Student: Our target is a WYL domain-containing protein from Secundilactobacillus, possibly just one domain of it: METTNLLATIKDAYHHNWVIELKLKRQTQVTGMVNTYFSDGHFYLTHEGDIEQFSLADLETVKVLSEKWWQTAAES

The starting design is an 84-residue minibinder: SVYERYKHVDEMLRAARKLVKIIKTTKDPDERAESRQLFDNLVDIIPGRGRKQVAEEIEKNPEVRAIFEKAEKTIAELYKILAQ

The two are predicted to dock like this:
């Protein structure tokens, strides 16, 4: 697990308003947009009308689902 | 559909309403300050730089424009509540 790569993706997602999917070490998945992040490795994700706090230590992977969610790409 | 693409706007507005409730009701000053920071970040995404990202779609699609106009009205209402 490369925490530096995870943090870099979270930072990019915040700055560019990406929609991302978190896969947690507990084998659950959360999809949302980054509200803010901190250098200590915690961040906030907006998903399904809630804001939830996560730590990089809880993550297995981060996947970028959409870089431009407002466009029609594969959206229905 | 346009509404499915822009569901993230509705989700962010719902989160903003919840944050305003916390800001107005919490007795913990650290929770209030944190909630206000999270709210400011959401607003910056929706009507601020988020609107700039979708400006072309707003200009040419009335349904997208209506979604963002409603979002801006909702945000203005929330600021009034925060000012009380």
């Amino acid at each position: 697990m490369e925490t530096t790569n995870l943090l870099a993706t979270i930072k990019d997602a915040y700055h560019h308003n990406w929609v991302i999917e978190l896969k947690l070490k507990r084998q659950t998945q959360v999809t949302g947009m980054v509200n803010t992040y901190f250098s200590d490795g915690h961040f906030y994700l907006t998903h399904e009308g809630d804001i939830e706090q996560f730590s990089l230590a809880d993550l297995e992977t981060v996947k970028v689902l959409s870089e431009k969610w407002w466009q029609t790409a594969a959206e229905s | 559909s346009v509404y499915e693409r822009y569901k993230h706007v509705d989700e962010m507005l719902r989160a903003a309403r919840k944050l305003v409730k916390i800001i107005k009701t919490t007795k913990d000053p650290d929770e209030r300050a944190e909630s206000r920071q999270l709210f400011d970040n959401l607003v910056d995404i929706i009507p601020g730089r988020g609107r700039k990202q979708v400006a072309e779609e707003i200009e040419k699609n009335p349904e997208v424009r209506a979604i963002f106009e409603k979002a801006e009205k909702t945000i203005a209402e929330l600021y009034k509540i925060l000012a009380q």

How does it sit on the target?

Tutor: Structures and outcomes here are all computed, with each effect judged by scoring a predicted interface and nothing measured in a lab. The binder's first two helices lie against the target's strands and loops. Binder Ala15, Leu19, Leu38 and Leu42 gather around target Ile51, while binder Tyr6, His8, Val9 and Val54 meet a loop bearing target Trp69 and Trp70. Binder Lys18 forms a salt bridge with target Asp50. Each round alters the parent, meaning the best design so far.

Student: What comes of changing glutamate 11 to asparagine, glutamate 34 to arginine, glutamine 37 to glutamate and lysine 70 to arginine?

Tutor: The result is predicted to bind much more tightly and becomes the parent. Asn11 lies against target Glu48 as the glutamate did, perhaps with less charge repulsion. Arg34 keeps a hydrogen bond to target Tyr44 and adds packing against it. Glu37 grazes target Phe38, and binder position 70 makes no lasting contact. The four substitutions arrive together, so none can take the credit alone.

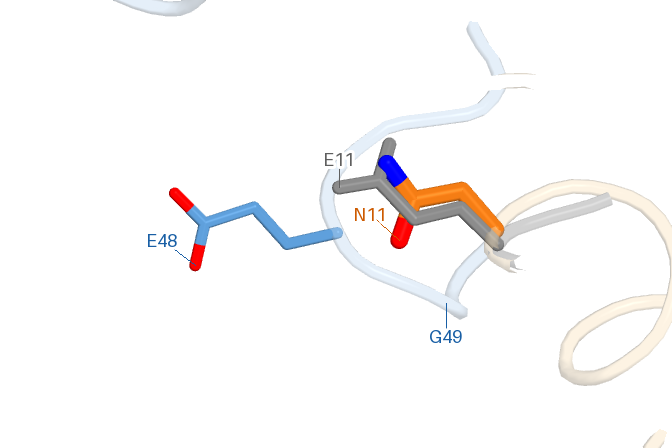
Glutamate 11 to asparagine beside target Glu48 and Gly49, with the old side chain gray, the new one orange and target residues blue. Only one of the repeated predictions is pictured each time, with dashes for its possible hydrogen bonds; the text follows the consensus of the predictions, so the two can differ.

Student: What about phenylalanine 68 to leucine?

Tutor: That is a poorer predicted binder, so the parent stays. Phe68, in the third helix, brushes target Trp69, whereas leucine has no stable contact. The ring may help enclose the tryptophan, though contacts also change elsewhere, including loss of the hydrogen bond from binder Arg34 to target Tyr44.

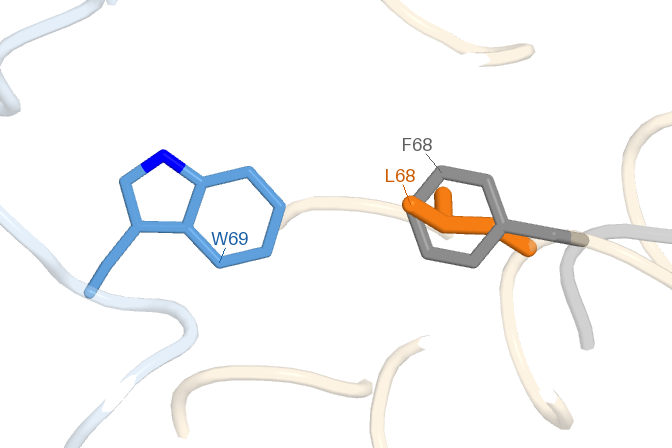
Phenylalanine 68 to leucine, with target Trp69.

Student: And alanine 15 to glutamine, in the first helix?

Tutor: It is predicted to bind far more weakly. Ala15 nestles against target Asp50 and Ile51, its backbone hydrogen-bonded to that of target Gly49. Glutamine finds hydrogen bonds to target Thr46 and His47 but gives up the Gly49 bond, and binder Leu19 leaves target Ile51. A small side chain probably lets the helix approach closely.

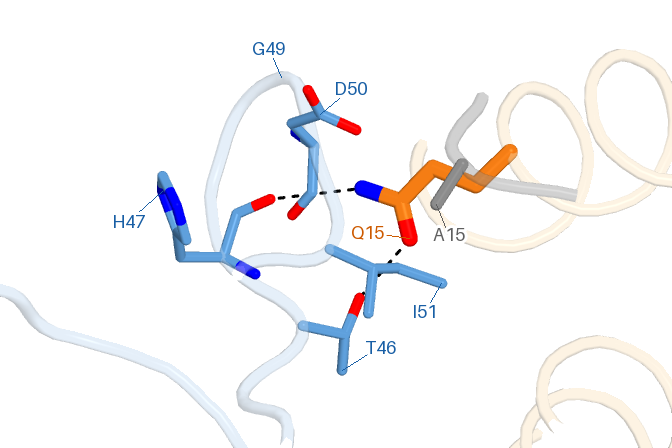
Alanine 15 to glutamine among target Thr46, His47, Gly49, Asp50 and Ile51.

Student: Suppose we combine alanine 15 to glutamate, arginine 49 to alanine, glycine 50 to isoleucine and phenylalanine 68 to tyrosine?

Tutor: The combination is far inferior by the score, and it cannot be placed reliably on the target. In the parent, Arg49 hydrogen-bonds to target Asn17 and the backbone of target Tyr14 and His15, while Gly50 and Phe68 lightly touch target Asn17 and Trp69, respectively. Losing those bonds or crowding binder position 15 could each hurt.

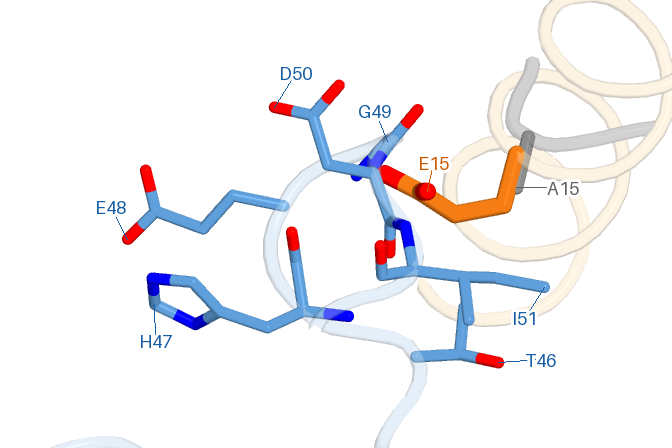
Alanine 15 to glutamate, overlaid on the parent's pose, near target residues Thr46 through Ile51.

Student: How about arginine 14 to serine, leucine 38 to alanine, asparagine 41 to tyrosine and arginine 49 to leucine?

Tutor: This round gives a much poorer predicted binder, again with no trustworthy pose. The parent's Arg14 rests on target Gly49, its Leu38 fits against target Asn35, Tyr44 and Ile51, and its Asn41 hydrogen-bonds to that same Asn35. With binder Arg49 also replaced, both packing and polar bonds may suffer, but their shares cannot be separated.

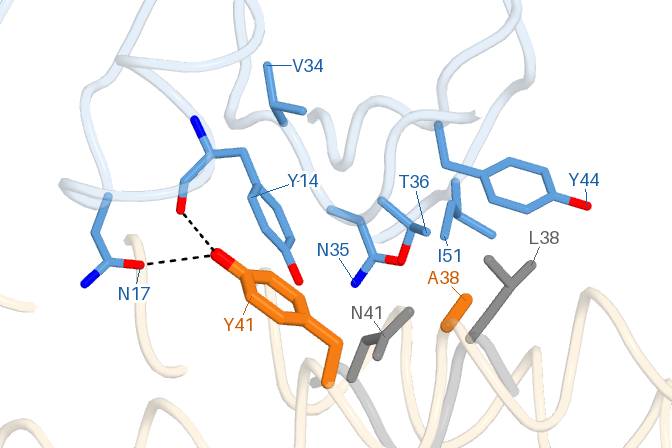
Leucine 38 to alanine and asparagine 41 to tyrosine, with target residues including Asn35, Tyr44 and Ile51.

Student: What does arginine 14 to glutamate do by itself?

Tutor: It is predicted to destabilize the complex. Either side chain rests on target Gly49, so the contacts explain little. Target Glu48 and Asp50 flank that glycine, however, and an acidic loop plausibly prefers a positive neighbor to a negative one.

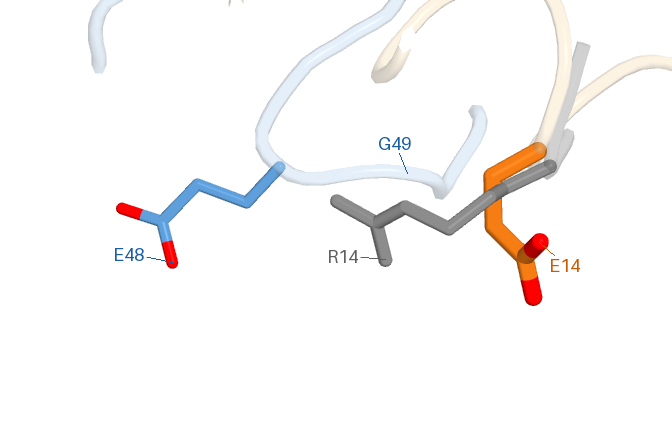
Arginine 14 to glutamate beside target Glu48 and Gly49.

Student: And proline 47 to phenylalanine?

Tutor: This one is superior by the score and is carried forward as the parent. Neither residue makes a lasting target contact, although binder Gln53 gains a hydrogen bond to target Trp69. Proline restricts the backbone and lacks an amide hydrogen, so replacing it may let this part of the second helix settle differently.

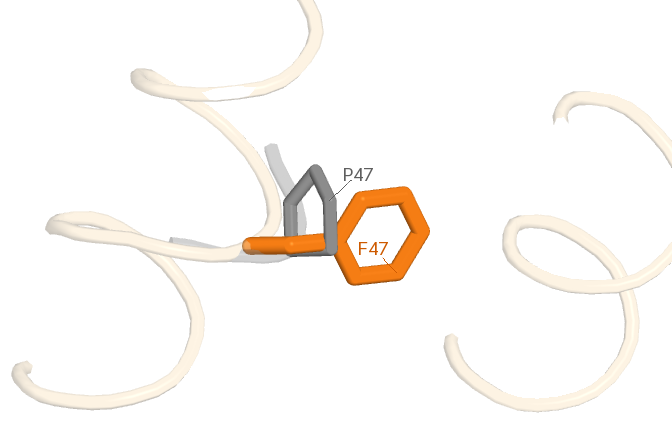
Proline 47 to phenylalanine, with no target residue near enough to show.

Student: What happens with methionine 12 to alanine?

Tutor: Tighter binding is predicted, and the substitution joins the parent. Methionine in the first helix leans on target Met33, a contact alanine gives up. Meanwhile, binder Leu42 gains packing against target Thr46, and binder Arg49 gains a hydrogen bond to the backbone of target His15. Removing bulk may help neighboring residues seat themselves.

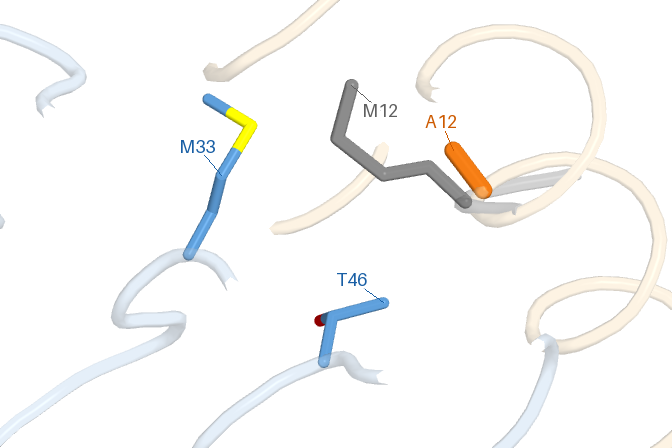
Methionine 12 to alanine, with target Met33 and Thr46.

Student: How does glycine 50 to valine fare?

Tutor: It is inferior by the score and is dropped. Glycine, in the second helix, only skims target Asn17 and Trp69. Valine presses against both, but binder Asn11, Ala15 and Leu38 lose contacts with target Gly49, Ile51 and Asn35, respectively. The added bulk may improve local packing at the expense of the wider fit.

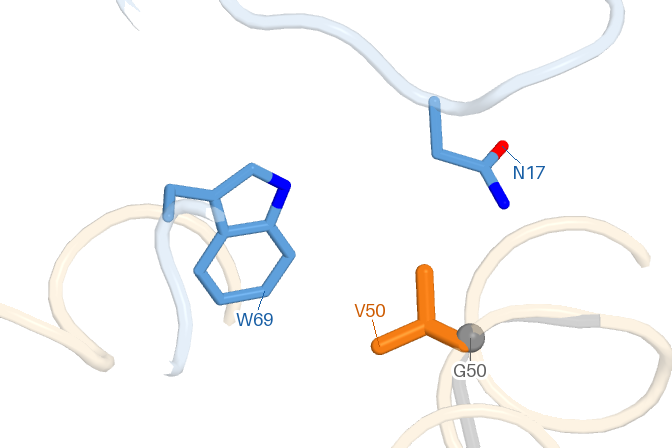
Glycine 50 to valine beside target Asn17 and Trp69.

Student: And arginine 34 to tryptophan?

Tutor: Predicted binding is about the same, so the parent keeps arginine. Both residues lie against target Phe38 and Tyr44 and hydrogen-bond to the tyrosine. Tryptophan also reaches target Thr36, while binder Leu38 loses its packing against target Asn35. A large side chain able to donate a hydrogen bond seems sufficient here, charged or not.

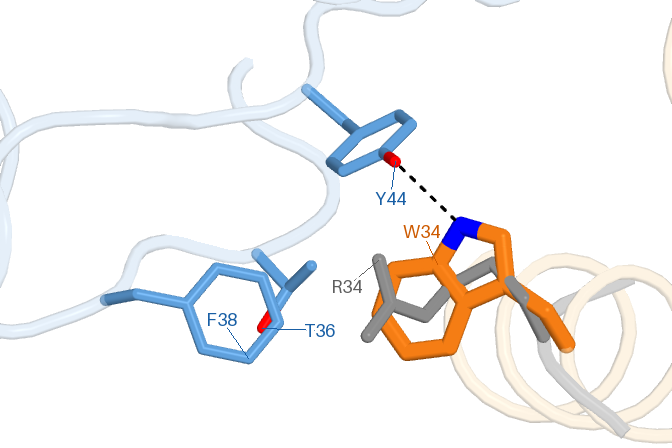
Arginine 34 to tryptophan, with target Thr36, Phe38 and Tyr44.

Student: What follows from valine 54 to glycine?

Tutor: The complex is predicted to be greatly destabilized. Valine sits against target Trp69 and Trp70, whereas glycine hardly reaches Trp70, and binder Gln53 loses its hydrogen bond to target Trp69. The rings probably need a nonpolar partner here, and glycine may also loosen the second helix.

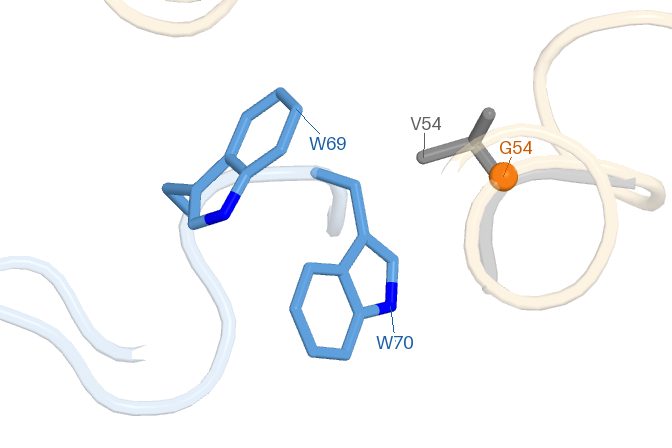
Valine 54 to glycine beside target Trp69 and Trp70.

Student: What about isoleucine 45 to methionine?

Tutor: That makes a far poorer predicted binder. The backbone hydrogen bond to target Asn17 survives, but the side chain moves from target Asn35 to Met33. Further along the second helix, Arg49 loses its bond to target His15, and Gln53 and Val54 lose contacts with target Trp69. Both residues are hydrophobic, so isoleucine's compact, branched shape is probably what matters.

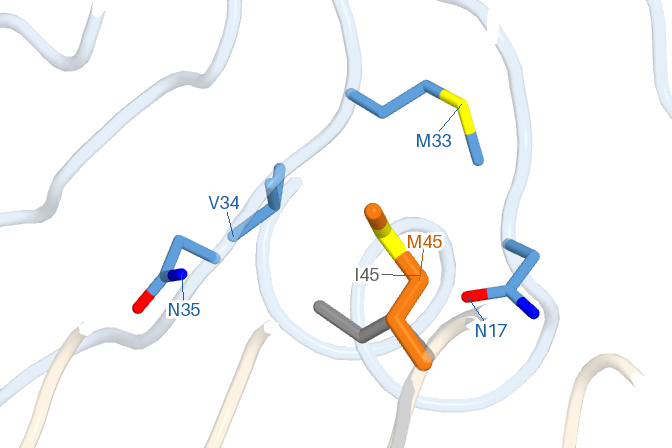
Isoleucine 45 to methionine among target Asn17, Met33, Val34 and Asn35.

Student: And alanine 15 to arginine?

Tutor: Much weaker binding is predicted, and the binder shifts on the target. Arginine only grazes target Gly49, Asp50 and Ile51, without alanine's backbone bond. Binder His8 loses target Met33, and binder Asn11 loses target Glu48 and Gly49. As with glutamine, there seems to be too little room for a long side chain.

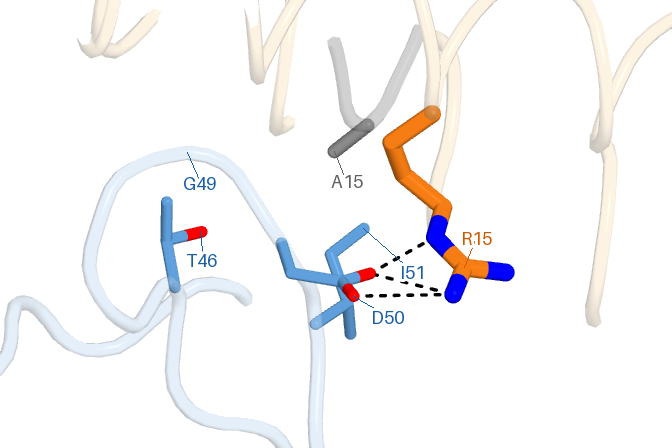
Alanine 15 to arginine, with target Thr46, Gly49, Asp50 and Ile51.

Student: What if we take glutamate 4 to proline, asparagine 41 to alanine, isoleucine 46 to valine and arginine 49 to threonine?

Tutor: That design is predicted to bind more weakly. Ala41 cannot make asparagine's hydrogen bond to target Asn35, and Val46 loses isoleucine's contact with target Trp69. Thr49 touches target Asn17 but lacks arginine's hydrogen bonds. Binder position 4 has no persistent contact either way. The shorter side chains may simply lack reach, though no single cause is isolated.

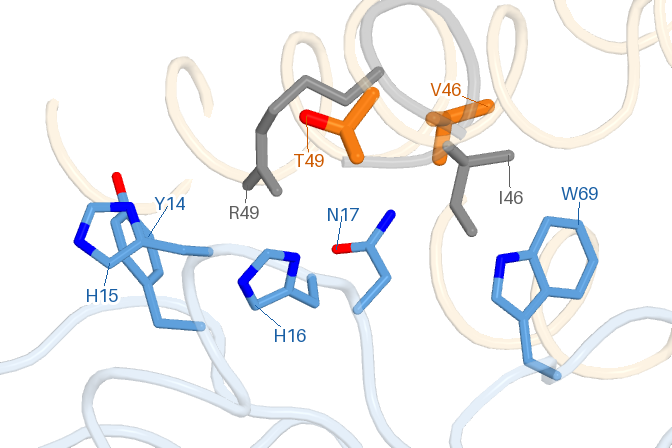
Arginine 49 to threonine and isoleucine 46 to valine, with target Tyr14, His15, His16, Asn17 and Trp69.

Student: How does asparagine 11 to valine compare?

Tutor: It is roughly level by the score, and asparagine stays. Asn11 contacts target Glu48 and hydrogen-bonds to the backbone of target Gly49, while valine merely brushes that stretch. This suggests the bond adds little overall, perhaps because water can satisfy the same polar groups.

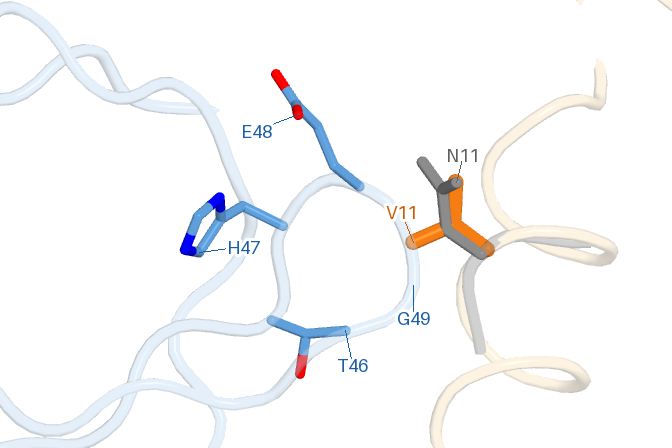
Asparagine 11 to valine near target Thr46, His47, Glu48 and Gly49.

Student: And arginine 5 to leucine, asparagine 41 to leucine, arginine 49 to tyrosine and glutamine 53 to leucine?

Tutor: Together they are far inferior by the score, leaving no dependable picture of the complex. The parent's Arg5 only skims the target's tryptophan loop, but its Asn41, Arg49 and Gln53 all form hydrogen bonds across the interface. Leucine side chains cannot replace these, and tyrosine has a different geometry from arginine, so lost polar pairing is a plausible cause.

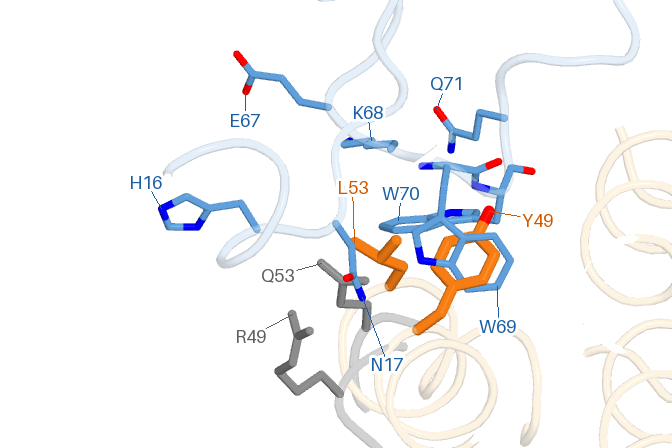
Arginine 49 to tyrosine and glutamine 53 to leucine, overlaid on the parent's pose, near target residues including His16, Asn17, Trp69 and Trp70.

Student: What about glutamine 53 to valine alone?

Tutor: It is predicted to bind much more weakly. Gln53 hydrogen-bonds to target Asn17, Trp69 and the His16 backbone while lying against target Trp70. Valine keeps only the packing, and new backbone bonds from binder Arg5 to target Gln71 and Thr72 apparently cannot compensate. Glutamine's long, polar side chain seems suited to bridging two parts of the target.

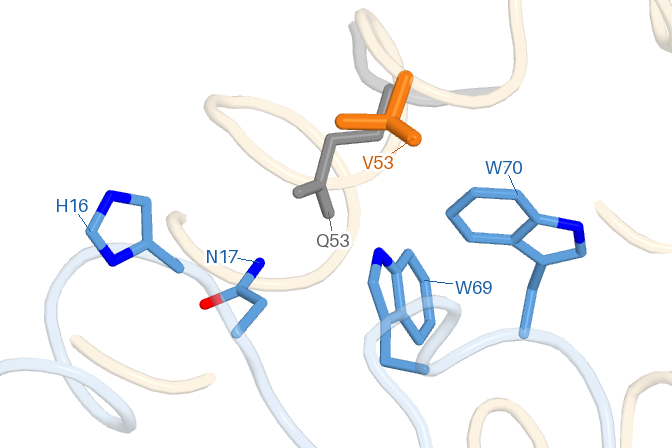
Glutamine 53 to valine among target His16, Asn17, Trp69 and Trp70.

Student: What comes of arginine 5 to tyrosine, histidine 8 to tyrosine, asparagine 11 to threonine and isoleucine 45 to histidine?

Tutor: They are predicted to destabilize the complex severely. Tyr5 settles against target Trp69 and Trp70, but binder Tyr6 and Val9 lose their hold there. Tyr8 lacks histidine's contact with target Val19, and Thr11 bonds to the backbone of target Glu48 and Gly49. His45 trades a bond to target Asn17 for one to target Val34. The new contacts may displace more useful ones, though the blame cannot be assigned to one substitution.

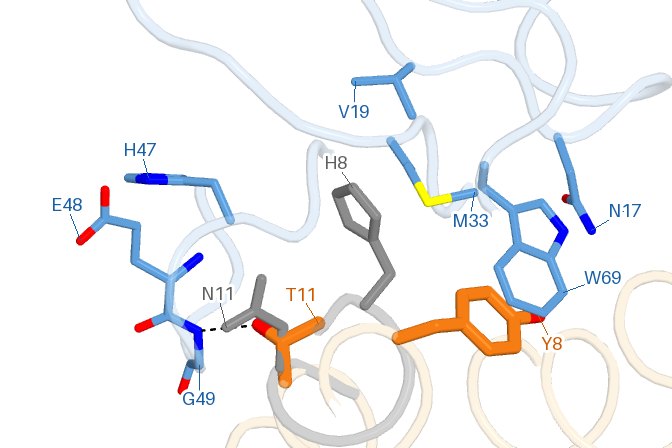
Histidine 8 to tyrosine and asparagine 11 to threonine, with target residues including Val19, Met33, Glu48, Gly49 and Trp69.

Student: Which design comes out best overall?

Tutor: It is the parent formed in the eighth round: SVYERYKHVDNALRAARKLVKIIKTTKDPDERARSRELFDNLVDIIFGRGRKQVAEEIEKNPEVRAIFERAEKTIAELYKILAQ

It carries glutamate 11 to asparagine, glutamate 34 to arginine, glutamine 37 to glutamate, lysine 70 to arginine, proline 47 to phenylalanine and methionine 12 to alanine. It is a far better predicted binder than the starting design, and its interface is modelled with confidence.

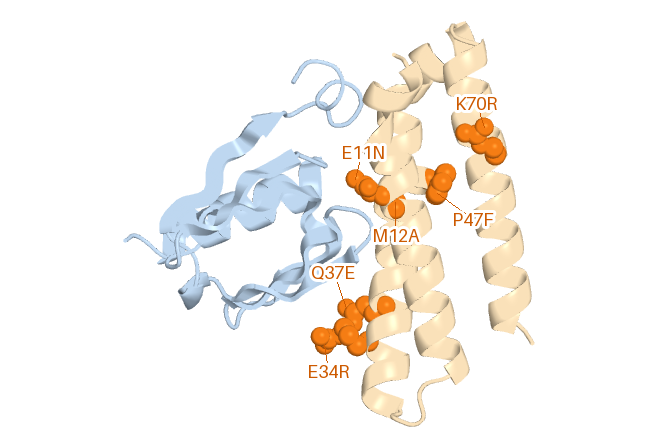
The whole final complex, with the target pale blue, the binder pale orange and side chains that differ from the start as orange spheres.

Student: So what does this target want from a binder?

Tutor: The predictions favor nonpolar cover for target Trp69 and Trp70, supplied by binder Val54 and Phe68 alongside Tyr6, Val9 and Ile46. Near target Asn17, they favor branched Ile45 and long hydrogen-bonding side chains on the binder: Gln53 and probably Arg49, which is only ever replaced alongside other residues. Around target Ile51, they favor a small residue at binder position 15, accompanied in the model by Leu19, Leu38 and Leu42, with binder Asn41 bonding to target Asn35 nearby.

They also prefer alanine to methionine at binder position 12 and phenylalanine to proline at 47, while tolerating valine at 11 and tryptophan at 34. They disfavor added bulk at 15 or 50, a negative charge at 14 beside the target's acidic loop, and giving up the polar reach of 53 or the packing of 54.